# Fitting an antibody to an ATP synthase subunit

The target is a protein from the Microgenomates group of bacteria that contains the N-terminal domain of the ATP synthase F1 delta/epsilon subunit. The site spans a face of beta strands, the loops beside it and a short helix. The binder is an antibody Fv, with variable domains VH and VL.

Target sequence: MDTLQVRIVSPKGEVFKGEATAVSSRNSVGNFDILPQHANFVTLVRSEKIVVRLISGKAVEFKYDLAIVHAGLGKVDIYTDVPEEMTAK

Starting antibody: VH: QVQLQQSGAELVRPGASVTLSCKASGYSSTFDFLHWVKQTPVHGLEWIGTIIYPISFPAYNQKFKGKAILTAGKSSSTAYMELRSLTSEDSAVYYCTGSYRDIYYWGQGTLVTVSA VL: DVVMTQTPLSLPVSLGDQASISCRSSQSHVDKNGNNYVHWYLQKPGQSPNLLIYKGKYRASGVPDRFSGSGSGTDFTLKISRVEAEDLGVYFCSQYLEFKLTFGGGTKLEIK

Structure prediction before any mutation:
Amino acid sequence: MDTLQVRIVSPKGEVFKGEATAVSSRNSVGNFDILPQHANFVTLVRSEKIVVRLISGKAVEFKYDLAIVHAGLGKVDIYTDVPEEMTAK
Amino acid sequence: QVQLQQSGAELVRPGASVTLSCKASGYSSTFDFLHWVKQTPVHGLEWIGTIIYPISFPAYNQKFKGKAILTAGKSSSTAYMELRSLTSEDSAVYYCTGSYRDIYYWGQGTLVTVSA
Amino acid sequence: DVVMTQTPLSLPVSLGDQASISCRSSQSHVDKNGNNYVHWYLQKPGQSPNLLIYKGKYRASGVPDRFSGSGSGTDFTLKISRVEAEDLGVYFCSQYLEFKLTFGGGTKLEIK
């Protein structure tokens, strides 16, 4: 019953907006899944598929050289088309 | 109505630092990306960097890395730019700009004058 | 690096003339859906840049229909069908591409 509000945005504009049951990808530590009621976190995804599983059960896939994934409060905001310098520690 | 309101003009000495601000009004979540831009007669409009406002994540033009530091104050709906080690070449008008629902807004600009 | 080349640098006109300003990018701006991300601004003396045209062809709210934008790929054009005194100032094109926000050098629209 709980869902995720997923957005994919770039400085050019909004790429995707929709309701999902899960967002899955891979970061430098390994594979991860974001489900409703997840903890807050930010992670970097480099050249890996980002899979958004829609309420219908179908999956849509996105892939970017760099994406910053921000999960929190039933939301997943994914920032794309950003320079490598945004990965500075 | 969405607006970007910038801090007032600065007169500063060489070697000092200054922090400029850019406050969004409307809703605190209206901008995902805020850009900072320098304007001089010689170079025209130059992109300094971009901040992902909701998570305070900056990206810089290589030319301005180390000169500018971008941050966000989420509770105040305000983005900040610190300019360090000021020289006369830093004298300019500085703008913040961003989009909301495909409408692109600019702040009114902040004049920084670096004078001995 | 993406370079935006704007021509002419100065465009003297009489009121009522048609004006045409060109912006050329060193790289294509069109996405897979046919969208481009070139925007046009007018900066009047003492003011910040004001958006005129976004995504190459859409007029911003409150912009008169005498302003139009066209083009795709690397070549973009802003046209003013009948110049009025309030149109005078400096016009800039811009883009966000290859992770950078880039501006054209500007075109000053001024009276002959």

Numbering runs sequentially along each chain, with no antibody scheme. Antibody residues are labelled VH or VL, and unlabelled residues are the target's. Every structure and binding change here is a computer prediction, not an observation.

At the start, VH covers the strands around Val9 and Tyr79 and reaches Met86 in the helix, while VL meets the loops at Lys12 and Asp81. Each round makes a few swaps in the current lead, the best design so far.

## The loops around Pro11 and Asp81

Round 1 makes two swaps, VL Tyr96 to Thr and VL Phe99 to Tyr. The old tyrosine rests on Pro11, Lys12 and Asp81 and hydrogen-bonds to the Asp81 backbone, while the phenylalanine covers Asp81, Val82 and Pro83. The predicted outcome is an improvement, and this becomes the current lead.

VL Thr96 only grazes the target, but VL Tyr99 keeps its predecessor's contacts, adds Pro11 and Met86, and hydrogen-bonds to the Thr80 backbone. Shrinking one side chain may make room for the other's new hydroxyl.

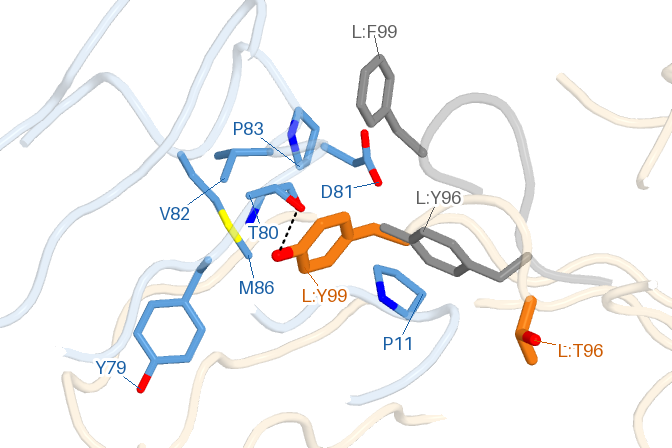
VL Tyr96 to Thr and VL Phe99 to Tyr near Pro11 and Tyr79 through Pro83, with old side chains gray, new ones orange and target residues blue. In every panel, a dashed line is a polar contact in that particular model; the text goes by what most predictions agree on, which may be fewer bonds.

Round 2 tries VH Phe33 to Asn and VH Asp102 to Gln. The ring lies against Val9, Ser10, Pro11 and Tyr79, and the aspartate skims Lys12 through Glu14. In the computational screen, the pair weakens binding sharply. No reliable pose emerges, perhaps because a small amide cannot cover that largely nonpolar patch.

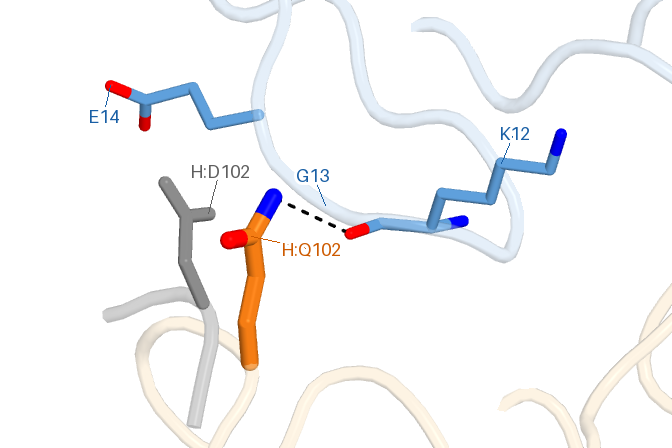
VH Asp102 to Gln beside Lys12, Gly13 and Glu14.

In round 3, VH Pro58, which brushes Met86, becomes Leu, and VH Tyr104, which hydrogen-bonds to the Pro11 backbone, becomes Phe. The prediction: a much worse binder. The pose shifts, and neither new residue keeps a stable contact. Phenylalanine lacks the hydroxyl for that bond, a plausible cost, though the leucine may share the blame.

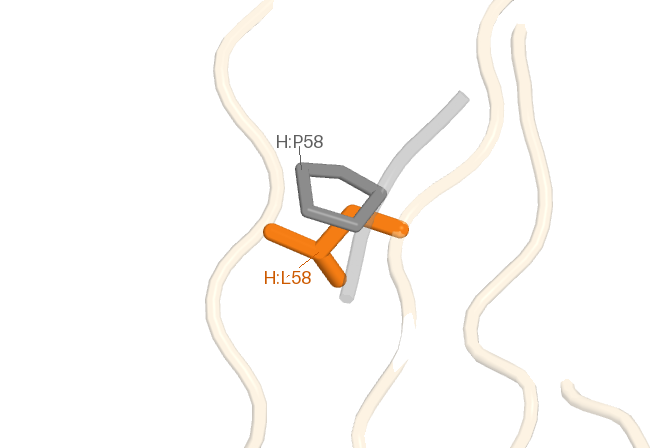
VH Pro58 to Leu, with no target residue near enough to draw.

Round 4 changes VH Ala59, which sits against Met86, to Arg, and VH Tyr104, the partner of Pro11, to Trp. Once both are in, the modelled interaction weakens greatly. The arginine lies on Val82 and Pro83 in a shifted pose, the tryptophan hardly reaches Pro11, and VL Tyr99 loses its Thr80 bond. The extra bulk may push both backbone bonds out of register.

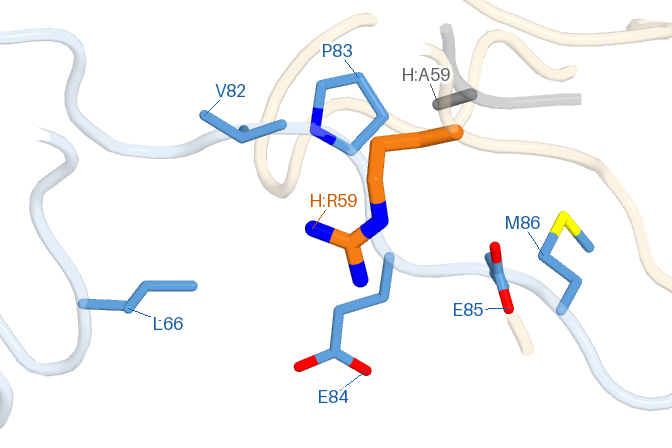
VH Ala59 to Arg near Leu66 and Val82 through Met86.

Round 5 brings VL Leu97 to Asn and VL Tyr99 to Gly. The leucine touches Lys12, and the tyrosine bridges Pro11 and the Thr80 to Met86 stretch. The computed outcome is a decline. The asparagine makes no lasting contact, and the glycine forms a backbone-to-backbone hydrogen bond with Asp81, which seems too little to repay the lost packing.

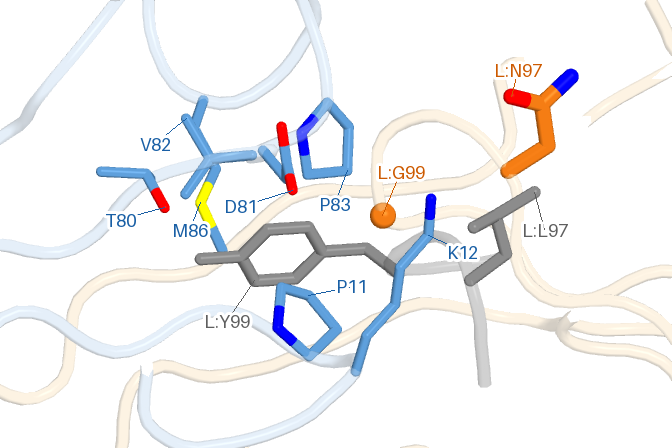
VL Leu97 to Asn and VL Tyr99 to Gly near Pro11, Lys12 and Thr80 through Pro83.

Round 6 combines VH Phe33 to Leu, VH Asp102 to Asn and VL Tyr99 to Asn, replacing both rings on Pro11 and the aspartate near Gly13. The screen predicts far weaker binding and finds no convincing pose. Leucine is still hydrophobic, but it lacks a flat aromatic face, and losing two rings together may leave too little to seat the loop.

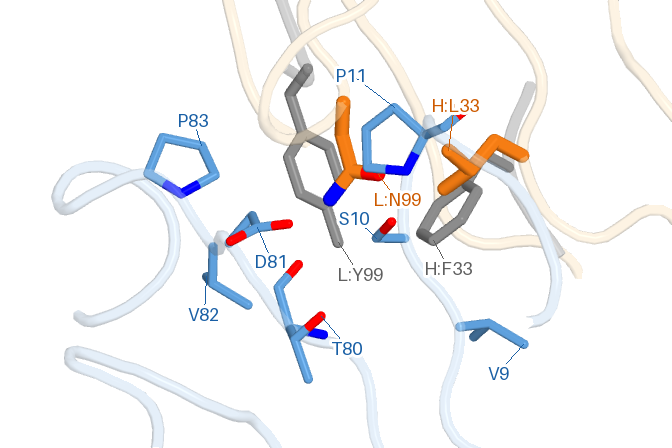
VH Phe33 to Leu and VL Tyr99 to Asn near Val9 through Pro11 and Thr80 through Pro83.

## The strand face and its borders

Round 7 pairs VH Phe33 to Ser with VH Phe57 to Trp. The first ring covers Val9 through Pro11 and Tyr79, and the second now touches Ile68 and Lys89. The forecast: a far poorer binder. With the pose uncertain, we can only guess that serine leaves a hollow or tryptophan crowds its neighbors.

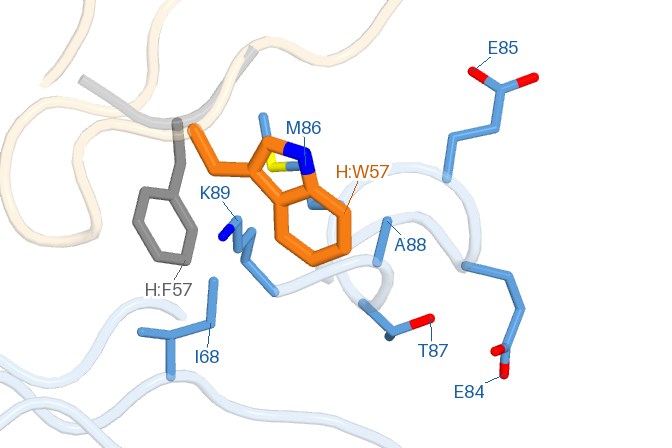
VH Phe57 to Trp near Ile68 and Glu84 through Lys89.

Round 8 swaps VH Asp32, which forms a salt bridge with Arg7, to Tyr, and VL Tyr37, which leans on Lys12, to Asn. With these in place, predicted binding drops steeply. The antibody docks differently, with the new tyrosine on Val82 and the asparagine making no consistent contact. The old charge pair and ring may help set its orientation.

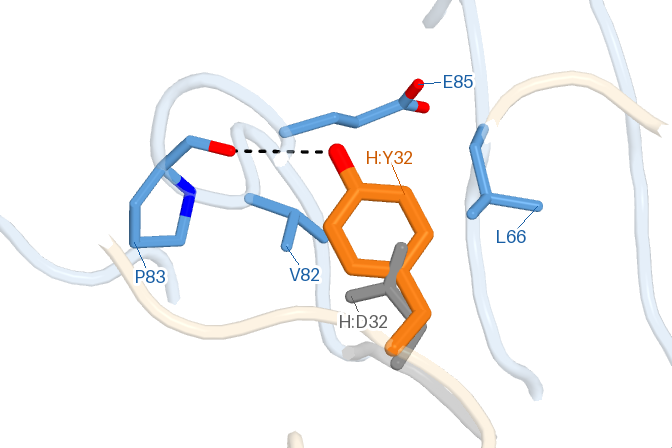
VH Asp32 to Tyr near Leu66, Val82, Pro83 and Glu85.

Round 9 introduces VH Ile52 to Phe and VL Thr96 to Gln. The isoleucine sits against Tyr79 and Met86, while the threonine just reaches Pro11 and Lys12. The predicted outcome is a large decline, with no dependable pose. Both replacements are bigger, so crowding is possible, though VL position 96 held a tyrosine at the start.

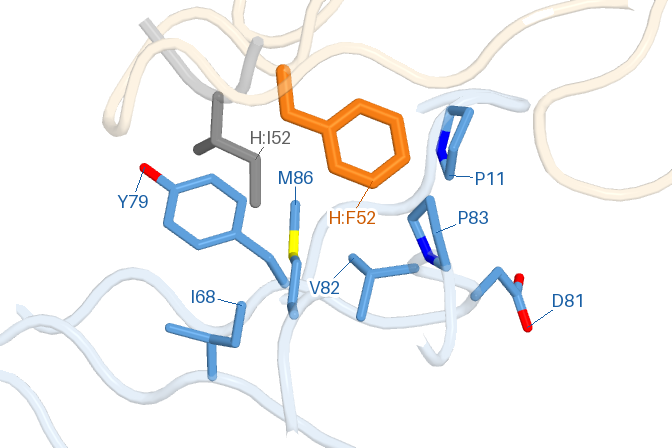
VH Ile52 to Phe near Ile68, Tyr79 and Met86.

Round 10 tests VH Ile52 to Asn and VL Tyr99 to Asn, two positions that both touch Met86. In the screen, binding comes out much weaker, and the pose is again unresolved. Amides probably make poor substitutes on this nonpolar surface. Together with round 9, this hints that VH position 52 suits a medium-sized hydrophobic side chain.

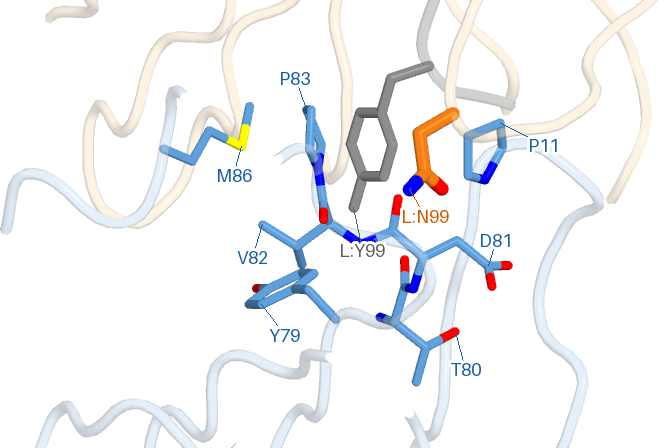
VL Tyr99 to Asn near Pro11, Tyr79 through Pro83, and Met86.

Round 11 turns both VH Asp32, the partner of Arg7, and VH Phe33, on the Val9 patch, into Trp. The prediction: a much worse binder.

VH Trp32 lies across Arg7, Val9, Asp77 and Tyr79 but cannot form a salt bridge. VH Trp33 reaches Val82, Pro83 and Met86, while VL Tyr99 loses Asp81, Val82 and its Thr80 bond. The new surface apparently fails to repay the interactions it displaces.

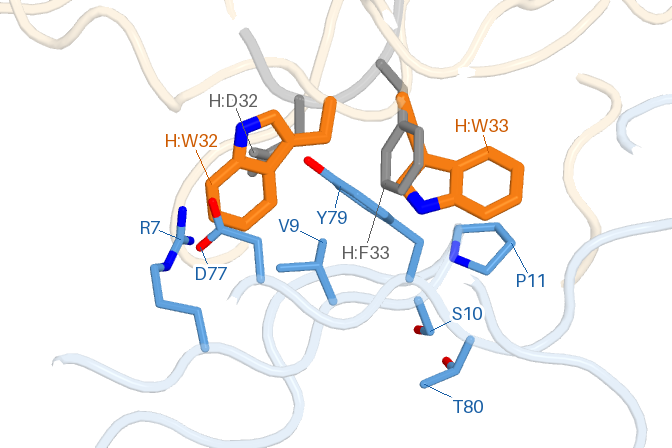
VH Asp32 to Trp and VH Phe33 to Trp near Arg7, Val9 through Pro11, Asp77 and Tyr79.

Round 12 tries VH Phe33 to Tyr, VH Ile55 to Trp and VH Pro58 to Gln. The old residues touch the Val9 patch, His70 and Tyr79, and the edge of Met86, respectively. Once all three are introduced, the modelled interaction weakens severely. Each keeps essentially the same partners, and although VL Leu97 slips off Lys12, the contacts do not explain so large a drop.

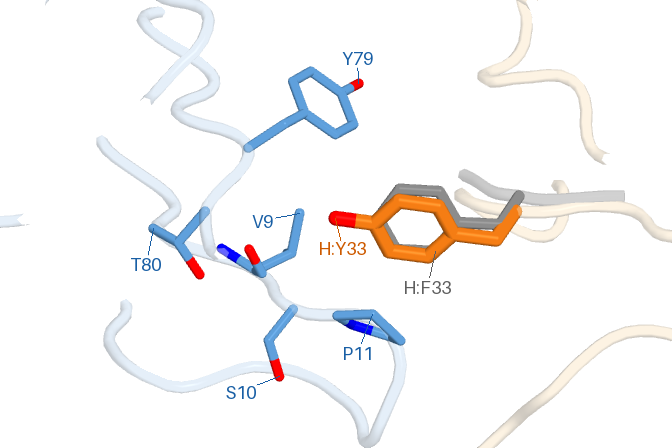
VH Phe33 to Tyr beside Val9, Ser10, Pro11, Tyr79 and Thr80.

Round 13 makes VL Tyr37 to Phe, at Lys12, and VL Tyr99 to His, between Pro11 and the Asp81 loop. The computed outcome is a steep decline. The phenylalanine still meets Lys12. The histidine keeps Pro11 and Pro83 but bonds to the backbone of Asp81 instead of Thr80, and VH Tyr104 loses its Pro11 bond. The shorter ring may seat the loops differently.

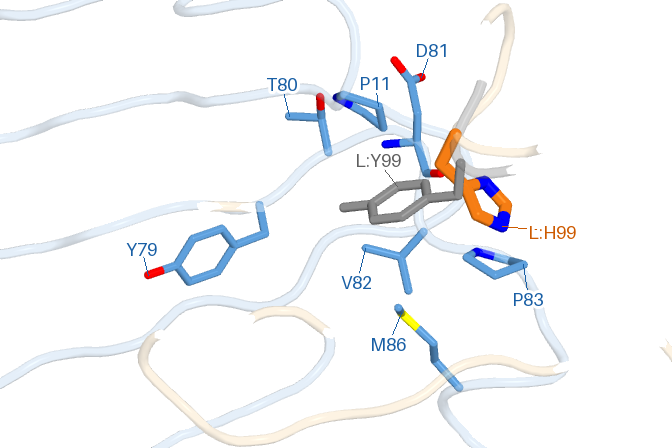
VL Tyr99 to His near Pro11, Tyr79 through Pro83, and Met86.

Round 14 changes VH Phe33 to Lys and VH Ile55 to Tyr. Both originals touch Tyr79, alongside Val9 through Pro11 and His70 respectively. The screen predicts much weaker binding. In a different pose, the lysine finds no regular partner, while the tyrosine takes over Ser10 and Pro11 and bonds to the Val9 and Thr80 backbones. The patch seems to favor a ring over a charge.

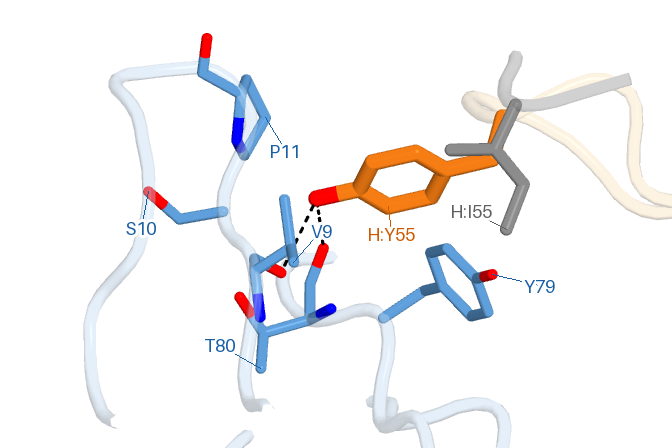
VH Ile55 to Tyr near Val9, Ser10, Pro11, Tyr79 and Thr80.

## The helix and the loop edges

In round 15, VH Phe57, on Ile68 and Lys89, becomes Glu, and VL Tyr99, along the Asp81 loop, becomes Thr. The forecast: a far worse binder. The antibody adopts another pose, with the glutamate grazing His70 and the threonine grazing Leu44. No salt bridge to Lys89 appears, and the lost hydrophobic packing is a likely cause.

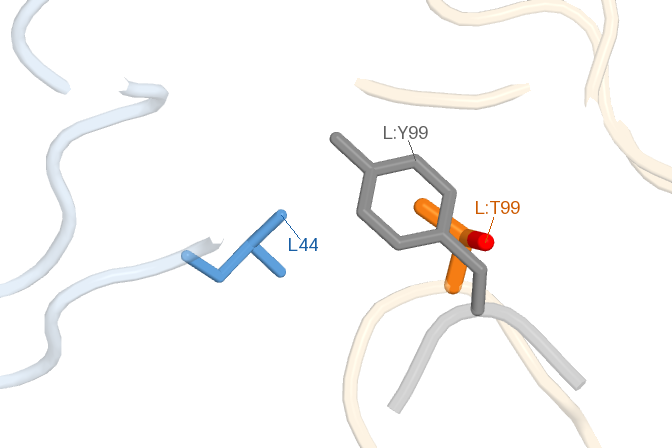
VL Tyr99 to Thr near Leu44.

Round 16 brings VH Phe57 to Leu, VH Ser99 to Ile and VH Arg101 to Pro. The phenylalanine touches Ile68 and Lys89, while the other two have no stable contact. With all three introduced, the predicted interaction strengthens, giving a new current lead.

The leucine settles on Met86, the isoleucine meets Gly13, and the proline brushes Gly13 and Glu14. Glycine has no side chain, so it leaves room for a neighbor to pack, and proline may stiffen the antibody's loop. The three swaps cannot be credited separately.

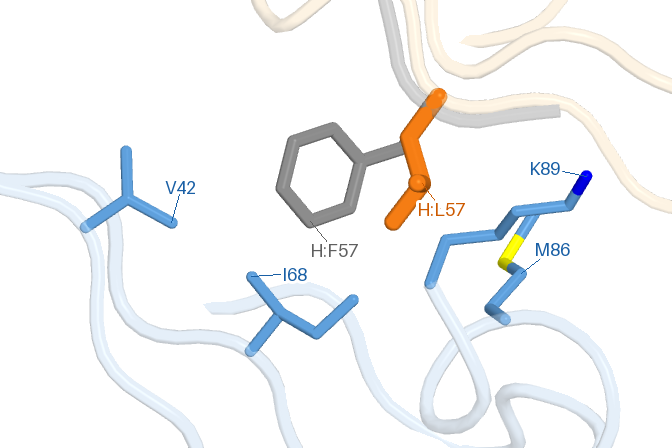
VH Phe57 to Leu near Val42, Ile68, Met86 and Lys89.

Round 17 makes VH Pro58 to Ala and VL Lys32 to Ser. The proline skims Glu85 and Met86, and the lysine has no regular partner. The predicted outcome is an improvement, so both are carried forward.

Their own contacts stay the same. Elsewhere, VH Phe33 gains Pro11 and Val82 relative to the previous lead, and VH Thr50 gains Met86, while VL Tyr99 gives up Pro11, Asp81 and Met86. The effect is probably indirect, perhaps a small resettling of the loops.

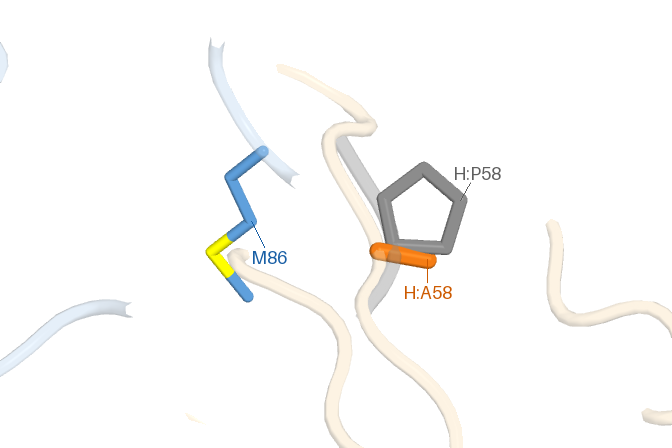
VH Pro58 to Ala beside Met86.

Round 18 tries VH Phe33 to Asp and VH Tyr104 to Val, replacing the ring on the Val9 patch and the hydroxyl bonded to Pro11. In the screen, binding weakens sharply. Neither new residue holds the target, and the lead's links from VH Tyr60 and VH Lys65 to Glu85 vanish. A charge facing nonpolar surface and a missing hydrogen bond could both contribute.

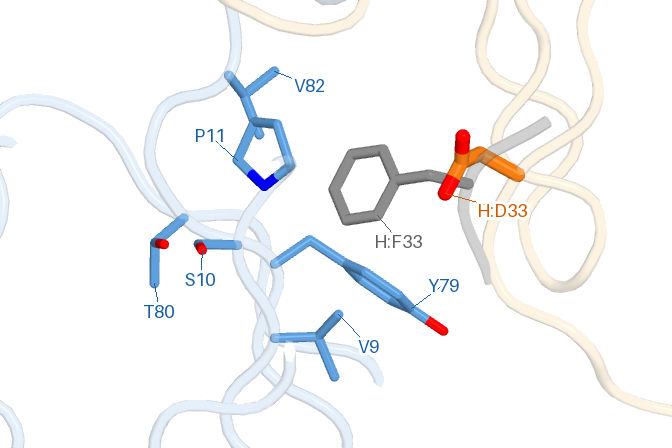
VH Phe33 to Asp near Val9 through Pro11, Tyr79, Thr80 and Val82.

## What the target wants

The best design comes from round 17. It carries VH Leu57, VH Ala58, VH Ile99, VH Pro101, VL Ser32, VL Thr96 and VL Tyr99. It is predicted to bind far better than the start, with a confidently modelled interface.

Final antibody: VH: QVQLQQSGAELVRPGASVTLSCKASGYSSTFDFLHWVKQTPVHGLEWIGTIIYPISLAAYNQKFKGKAILTAGKSSSTAYMELRSLTSEDSAVYYCTGIYPDIYYWGQGTLVTVSA VL: DVVMTQTPLSLPVSLGDQASISCRSSQSHVDSNGNNYVHWYLQKPGQSPNLLIYKGKYRASGVPDRFSGSGSGTDFTLKISRVEAEDLGVYFCSQTLEYKLTFGGGTKLEIK

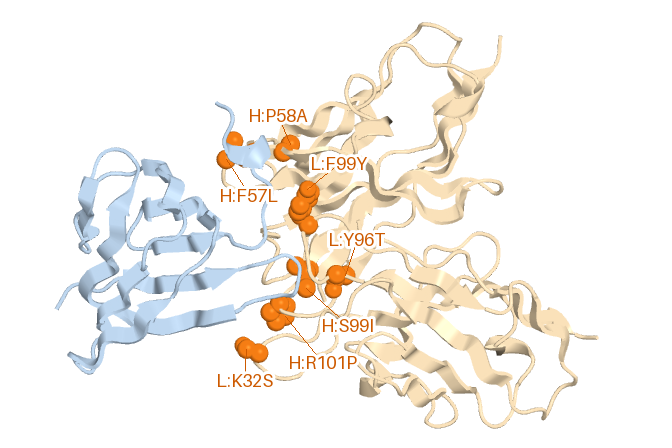
The whole final complex, with the target pale blue, the antibody pale orange and side chains that differ from the start as orange spheres.

The predictions favor a hydrophobic center. VH Phe33 covers Val9 through Pro11, Tyr79 and Val82, and every variant replacing it fares much worse, though always with other swaps present. Medium-sized aliphatic side chains suit its surroundings: VH Ile52 and VH Ile55 on Tyr79, and VH Leu57 on Met86. Alanine is favored at VH positions 58 and 59, beside the helix.

Around that center, the models favor well-placed polar partners. VH Asp32 pairs with Arg7, VH Lys65 pairs with Glu85, and VH Tyr104 bonds to the Pro11 backbone. VH Ile99 packs against Gly13, while VH Pro101 and VH Asp102 bond to the Glu14 backbone. Tyrosine is preferred at VL position 37, on Lys12, and at VL position 99, although that ring ends up packing only against Pro83.

The predictions argue against putting charged or small polar side chains on the hydrophobic center, forcing larger rings into it, or giving up the Arg7 salt bridge and the Pro11 hydrogen bond.